The starting design is an 83-residue minibinder that lays its first and third helices against a mostly helical patch of the archaeal signal recognition particle 19 kDa protein.

Target sequence: MAYDDDTAIVLWPEYFDSGLTRAQGRRLPTALCVKQPSLDMIAKGAILLDLEYRVIEDKSYPSDWPSKRGCVRVEKGKMKKSEILPKIGEILVKNQK

Starting design: SYRMRGARIREMLDHLEEFVHESIGNRRDAAMLLRMIDRLKAATQAAADAGSDARFEAVDRDLRAFKQELYRKLMAAKPGQNQ

The predicted pose of the binder on its target:
């Protein structure tokens, strides 16, 4: 349900969180992360990249399940996950600054 | 339905409007982008009222162009252009 598949990926806030280690779920260098990224910011990033998206507020990242931070599910379209994650990170960082 | 298609686009435009207010510090750029959003909202409403695939296709093209422009403005912004 809230996991990657052939057509969609899940963007967890933990991926972009500068306060977490990679073991805790961070997927990008800290330069591309922000403190306590919100679902709203991630969704706006998806919109800006022209991705179909859906916010899922009641889900937890597996290794961070008590937090229930939710996630944003996006349809991949032409972009791969490895392209989407850094671009979202850049948008979050620019929005923070 | 055309009404639902229009509503989805308007919701997206509301999010983009918030994003411009939050992230585009150059006041002239922000004002230009907000005017483009207003025009897109009007065009979306007109497309929905007319029930016109052709009008929605034009909205979709203009919306994509707007997103690209917003992205360029965001990424080209230099430190210190924000308030």
């Amino acid at each position: 349900m809230a996991y990657d598949d052939d057509t969609a990926i899940v963007l967890w806030p933990e991926y972009f969180d500068s306060g977490l280690t990679r073991a805790q779920g961070r997927r990008l260098p800290t330069a591309l992360c922000v403190k306590q990224p919100s679902l709203d910011m991630i969704a706006k990033g998806a919109i800006l990249l022209d991705l179909e998206y859906r916010v899922i507020e009641d889900k937890s990242y597996p290794s961070d399940w008590p937090s229930k931070r939710g996630c944003v599910r996006v349809e991949k379209g032409k972009m791969k996950k490895s392209e989407i994650l850094p671009k979202i990170g850049e948008i979050l960082v620019k929005n923070q600054k | 339905s055309y009404r639902m298609r229009g509503a989805r686009i308007r919701e997206m435009l509301d999010h983009l409007e918030e994003f411009v207010h939050e992230s585009i510090g150059n006041r002239r750029d922000a004002a230009m982008l907000l005017r483009m959003i207003d025009r897109l909202k009007a065009a979306t409403q007109a497309a929905a009222d007319a029930g016109s695939d052709a009008r929605f296709e034009a909205v979709d093209r203009d919306l994509r162009a707007f997103k690209q422009e917003l992205y360029r403005k965001l990424m080209a912004a230099k430190p210190g252009q924000n308030q």

Every structure and every verdict on binding here comes from computation, with no laboratory measurement behind it.

On binder helix 1, M12, H15 and L16 gather around target I47, while F19 lies against target K44, L48, I91 and N95. Binder E18 and E22 form salt bridges with target K44, though both sit near the like charge of target D40, and binder S23 hydrogen-bonds to target N95. On helix 3, K67 touches target I47 and pairs with target D50, and binder L70, Y71, L74 and M75 together cover target L48, L49, E90, I91 and K94. In the loop beyond, binder A77 makes a backbone hydrogen bond to target K94.

Round 1 tries M75L in helix 3, and the design ranks lower than the start. Methionine reaches target E90, I91 and K94, whereas leucine keeps E90 and K94 but misses I91. Elsewhere, the backbone bond from binder A77 to target K94 disappears and binder F19 picks up target M41. The shorter, branched side chain probably cannot follow this surface as methionine does.

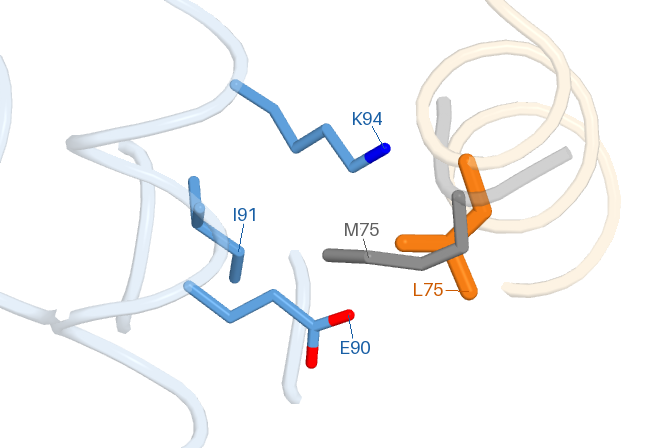
M75L beside target E90, I91 and K94, with the old side chain in gray, the new one in orange and target residues in blue. In every panel, a dashed line is a polar contact in that particular model; the text follows the consensus of the predictions, so the two can differ.

In round 2, the helix 3 replacement K67F ranks far lower. Lysine lies along target I47 and forms a salt bridge with target D50. The variant cannot be placed on the target with confidence, so its contacts are unknown, but a rigid ring may be hard to fit beside that charged loop residue. The start remains the running best.

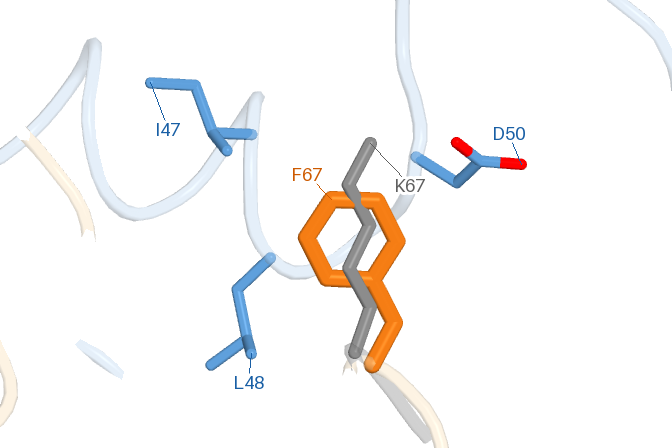
K67F laid onto the earlier design's pose, with target I47, L48 and D50.

Round 3 brings H15L to helix 1, and it ranks higher. Histidine touches only target I47, while leucine holds that contact and adds target K44. A nonpolar side chain plausibly suits the surface formed by an isoleucine and the hydrocarbon stem of a lysine better than a polar ring does. H15L is carried forward in the running best.

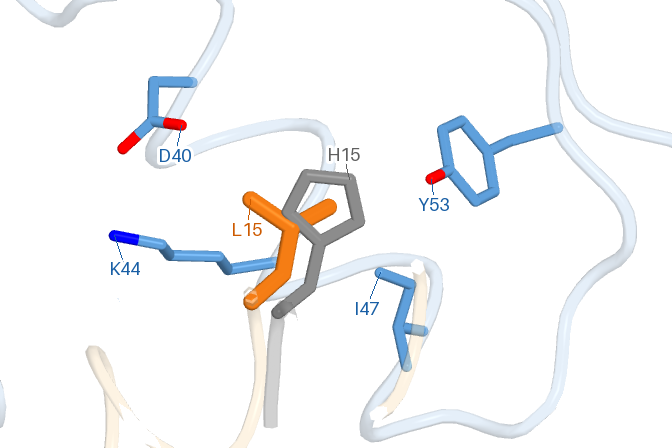
H15L with target D40, K44, I47 and Y53.

Next door, L16Y ranks far lower than the new running best in round 4. Leucine rests against target I47, and the tyrosine variant yields no dependable model of the complex. A larger ring with a polar tip may crowd this spot, though there are no new contacts to check that against.

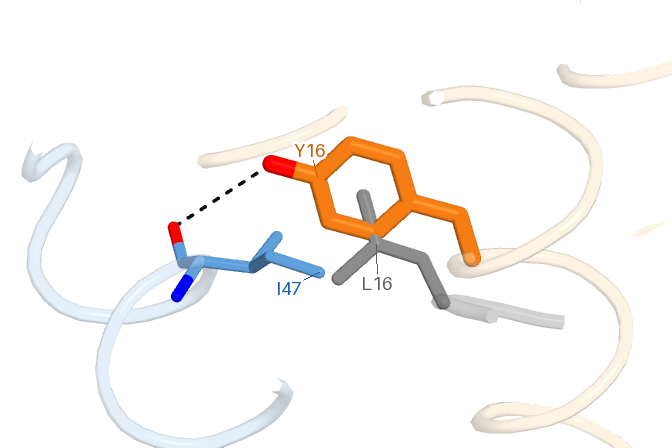
L16Y with target I47.

With F19L in round 5, the design ranks higher. On helix 1, phenylalanine spreads across target M41, K44, L48, I91 and N95, and leucine keeps only K44 and L48. Other parts of the helix gain, as binder R8 and M12 meet target Y53 and binder L16 meets target L48. On helix 3, R64, Y71 and L74 give up packing against target D50, L48 and I91, respectively. The smaller side chain seems to let helix 1 settle more closely along the target. F19L joins H15L in the running best.

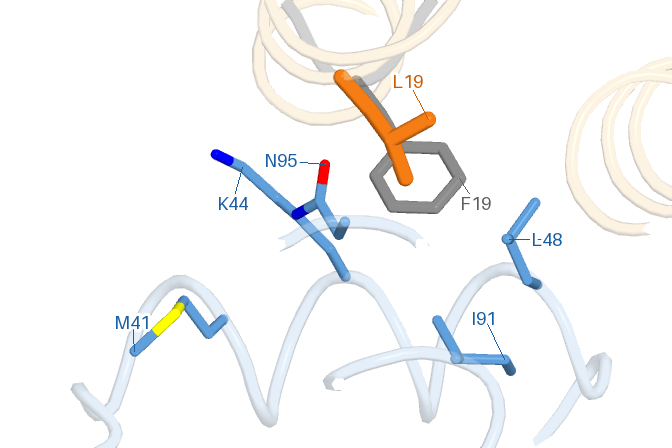
F19L among target M41, K44, L48, I91 and N95.

Round 6 puts A77Q in the loop after helix 3, and the ranking is about the same. Both residues hydrogen-bond to target K94 through the backbone, and the longer side chain adds no contact. The running best keeps alanine.

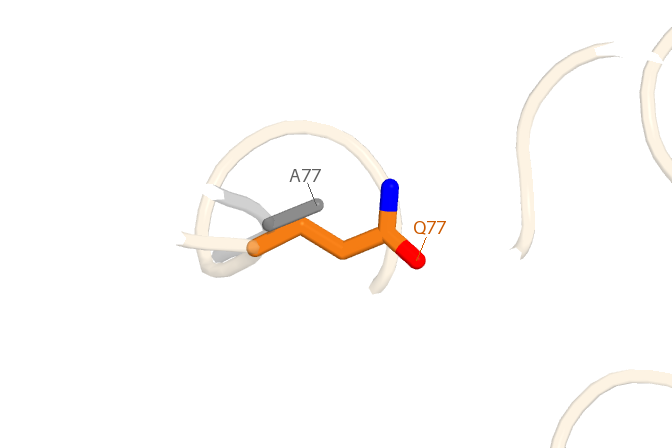
A77Q, with no target residue close enough to be drawn.

Y71G, the replacement in round 7, ranks lower. Tyrosine leans on target I91, while glycine only grazes target L48. Binder L74 shifts from target K94 to N95, binder M75 loses target I91, and binder L16 loses target L48. Removing the ring probably leaves nonpolar surface uncovered, and glycine may also loosen helix 3.

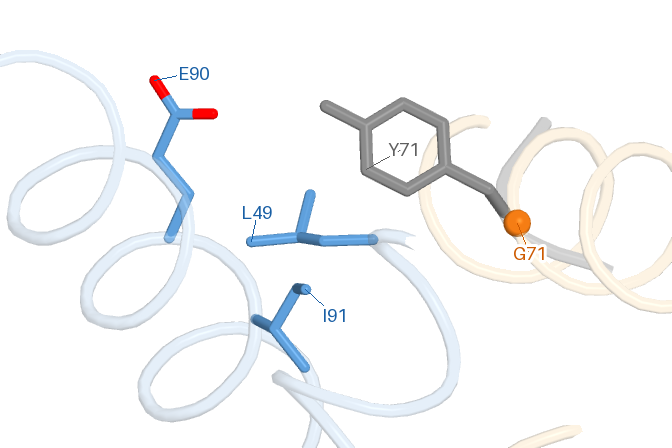
Y71G with target L49, E90 and I91.

Round 8 tests M75Q, which ranks far lower. The backbone hydrogen bond that M75 makes to target K94 in the running best survives, but its packing against target E90, I91 and K94 is gone. Glutamine is about as long as methionine but ends in a polar amide. Taken with M75L, this suggests that the position needs both reach and nonpolar character.

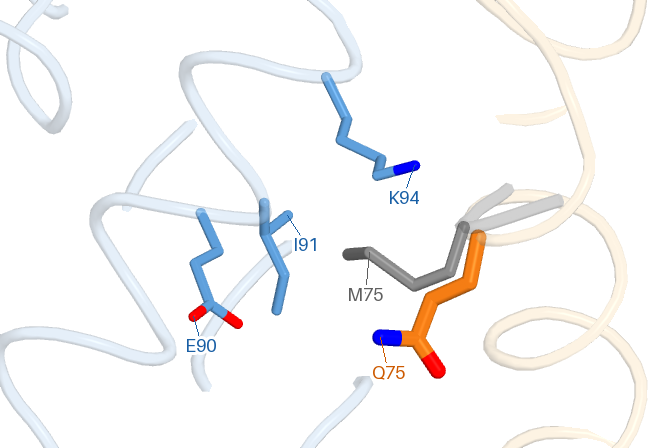
M75Q with target E90, I91 and K94.

In round 9, E22D on helix 1 comes out about level with the running best. Glutamate forms a salt bridge with target K44 and touches target K97. Aspartate stays against K97 and moves its salt bridge there, while binder R64 gains packing against target D50. One charge pair appears to stand in for the other, and the replacement is not kept.

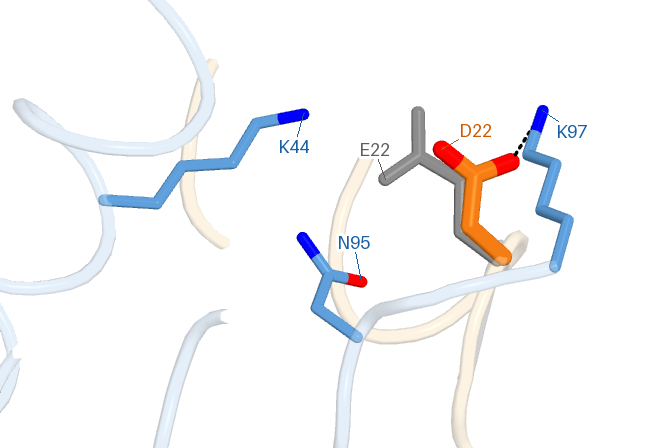
E22D with target K44, N95 and K97.

A77D leaves the ranking essentially unchanged in round 10. Aspartate has no lasting contact with the target, so alanine's backbone bond to target K94 is lost. That bond apparently contributes little. Alanine stays.

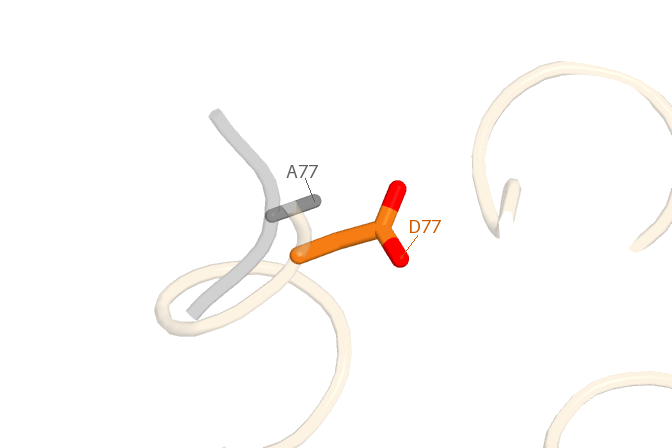
A77D, with no target residue near enough to show.

Round 11 makes the replacement A7R early in helix 1, and the design ranks about the same. Neither residue engages the target steadily, and although neighboring binder R8 stops packing against target Y53, there is no evident cost. A7R is not carried forward.

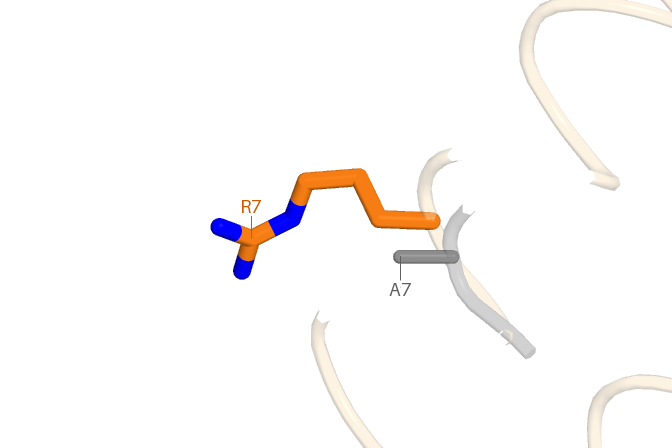
A7R, with no target residue within drawing range.

In round 12, R8I ranks far lower. Arginine lies against target Y53 and hydrogen-bonds to its backbone, whereas isoleucine finds no stable partner. Along helix 1, M12 loses target Y53, L16 loses target L48 and L19 loses target K44. On helix 3, Y71 gains target L48 and L49, and L74 gains target I91. The long hydrogen-bond donor likely pins this end of helix 1 to the target's strand, which a short nonpolar side chain cannot do.

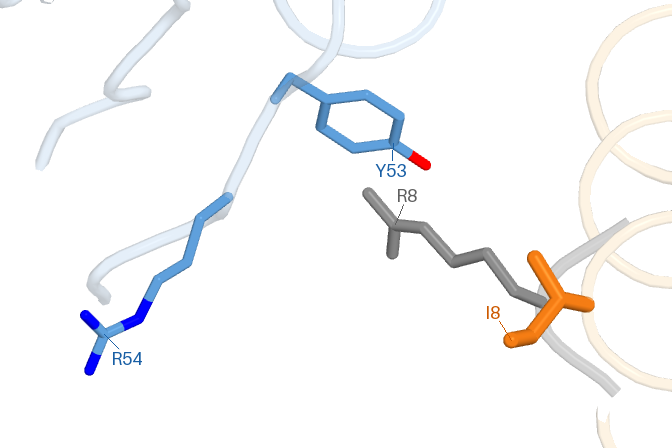
R8I with target Y53 and R54.

Round 13 tries K67I, and it roughly ties with the running best. Isoleucine gives up the salt bridge to target D50, keeps target I47 and adds target L48. Binder Y71 also gains L48 as binder L16 loses it, and binder R8 no longer rests on target Y53. Added nonpolar contact may offset the missing charge pair, so losing that pair is unlikely to explain K67F by itself. Lysine is retained.

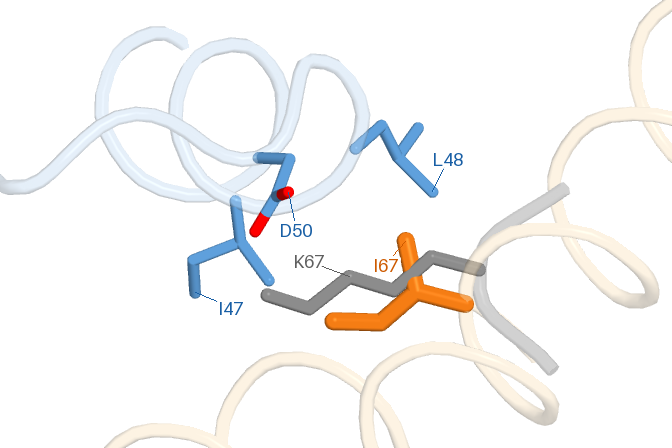
K67I with target I47, L48 and D50.

The design ranks far lower with L19Y in round 14. Tyrosine keeps leucine's contacts with target K44 and L48 and extends to target N95. However, binder R8 and M12 both come away from target Y53, and the hydrogen bond from R8 goes too. This echoes the design with phenylalanine here, and suggests that an aromatic ring at binder position 19 holds the early part of helix 1 off the strand.

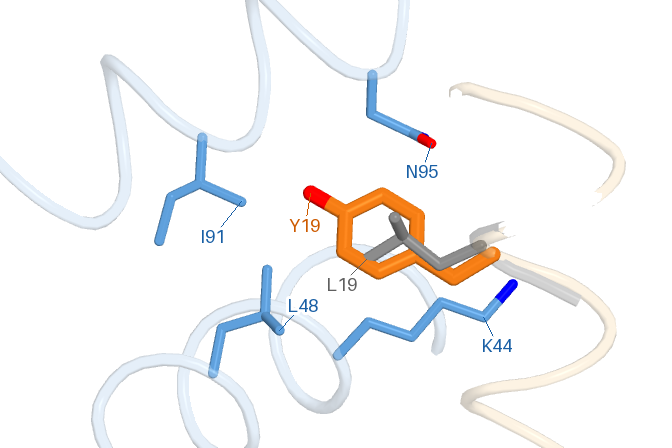
L19Y with target K44, L48, I91 and N95.

Round 15 introduces M12F, which ranks far lower. Phenylalanine touches target I47 and Y53 just as methionine does, so its own partners do not explain the drop. Around it, binder R8 loses packing against target Y53 and binder L16 and L19 lose target L48, while binder Y71 and L74 gain target L48 and I91, respectively. The stiff ring may be prying helix 1 out of position.

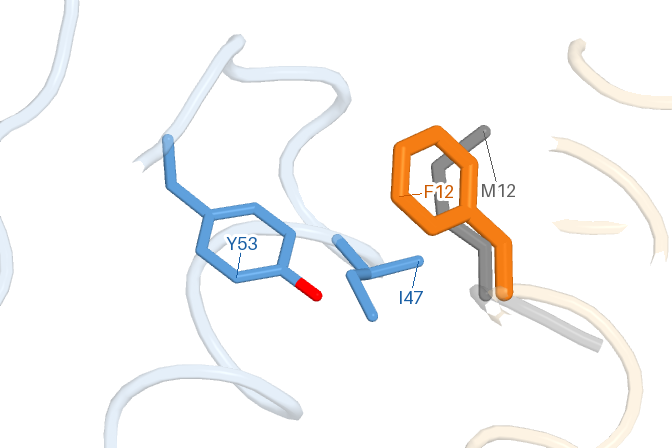
M12F with target I47 and Y53.

N82Q, in the binder's tail, makes no real difference to the ranking in round 16. Asparagine merely brushes target K94 and glutamine has no persistent contact, as expected of a position at the fringe of the interface. The running best is unchanged.

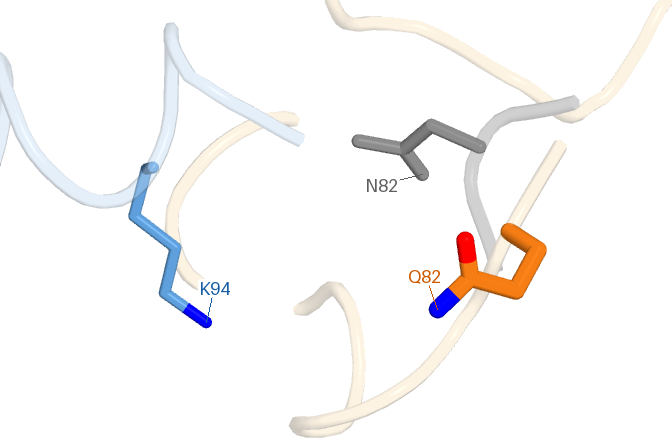
N82Q with target K94.

In round 17, M12K ranks about even with the running best. Lysine preserves the contacts with target I47 and Y53 and adds a salt bridge to target E52, while binder K67 gains a hydrogen bond to the backbone of target I47. Its flexible stem seems to mimic methionine in a way that phenylalanine cannot. The extra polar contacts bring no clear gain, and methionine stays.

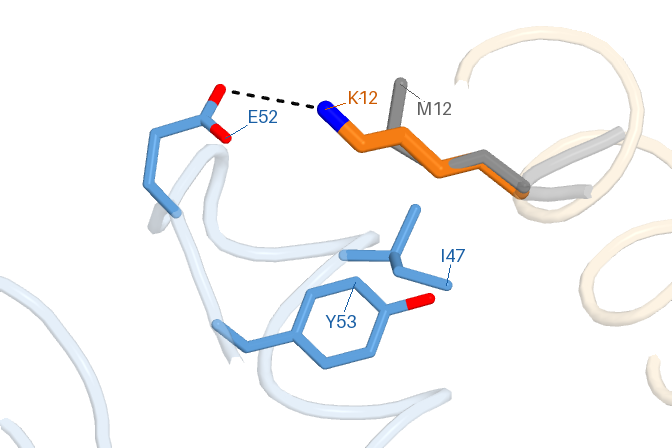
M12K with target I47, E52 and Y53.

Round 18 tests L15W, and the result ranks far lower. Tryptophan retains target K44 and I47 and adds target A43. Binder K67 gains a hydrogen bond to the backbone of target I47, and binder Y71 gains target L48 and L49. Yet binder R8, L16 and L19 lose their packing against target Y53, L48 and K44, respectively. The large ring probably wins its local contact by displacing the rest of helix 1.

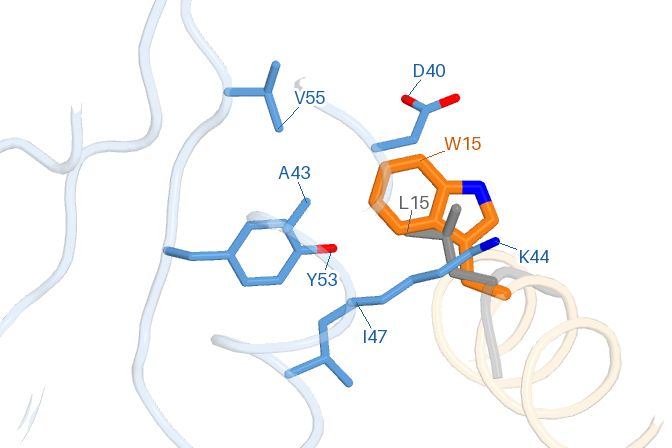
L15W with target D40, A43, K44, I47, Y53 and V55.

K67E ranks far lower in round 19. Glutamate still touches target I47, but it puts a negative charge beside target D50, where lysine makes a salt bridge. Binder R64 gains packing against D50 without rescuing the design. Since uncharged isoleucine is tolerated here, repulsion is a likelier cause than the missing salt bridge.

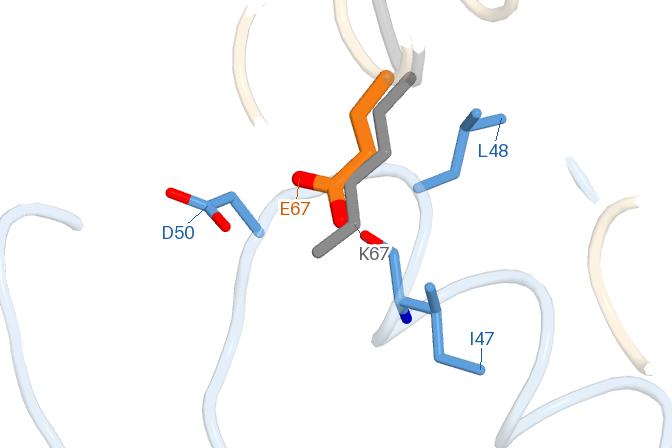
K67E with target I47, L48 and D50.

The best design overall carries H15L and F19L. It ranks far higher than the start, and its interface is predicted with confidence.

Final design: SYRMRGARIREMLDLLEELVHESIGNRRDAAMLLRMIDRLKAATQAAADAGSDARFEAVDRDLRAFKQELYRKLMAAKPGQNQ

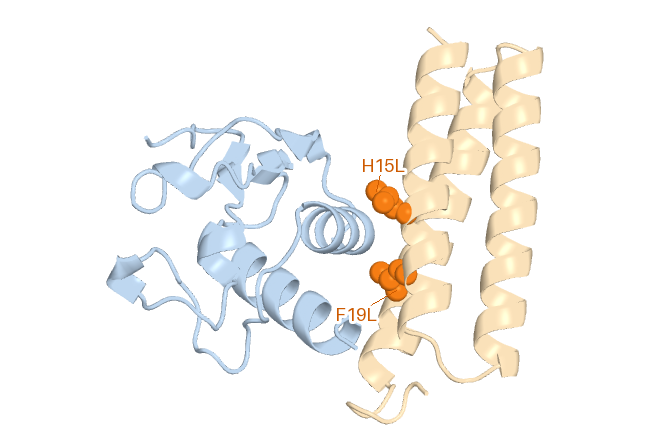
The whole final complex, with the target in pale blue, the binder in pale orange and the side chains changed by H15L and F19L as orange spheres.

The predictions favor a binder whose helix 1 lies closely along target K44, I47 and L48 and reaches the strand at target Y53. Leucine is the best residue tried at binder positions 15, 16 and 19. Position 12 suits a long, flexible side chain, either methionine or lysine, and position 8 favors arginine, which can hydrogen-bond to the target's backbone. Aromatic rings at binder positions 12, 15, 16 and 19 are best avoided, even where they touch more of the target, because they appear to cost the helix its fit.

On helix 3, the predictions favor methionine at position 75 over leucine or glutamine, and tyrosine at position 71 over glycine, with both preferred residues covering target I91. Binder position 67 accepts lysine, which pairs with target D50, or isoleucine, which meets target I47 and L48, but fares badly with phenylalanine or a negative charge. Either acidic residue serves at binder position 22, beside the target's lysines, and the replacements tried at binder positions 7, 77 and 82 leave predicted binding about where it is.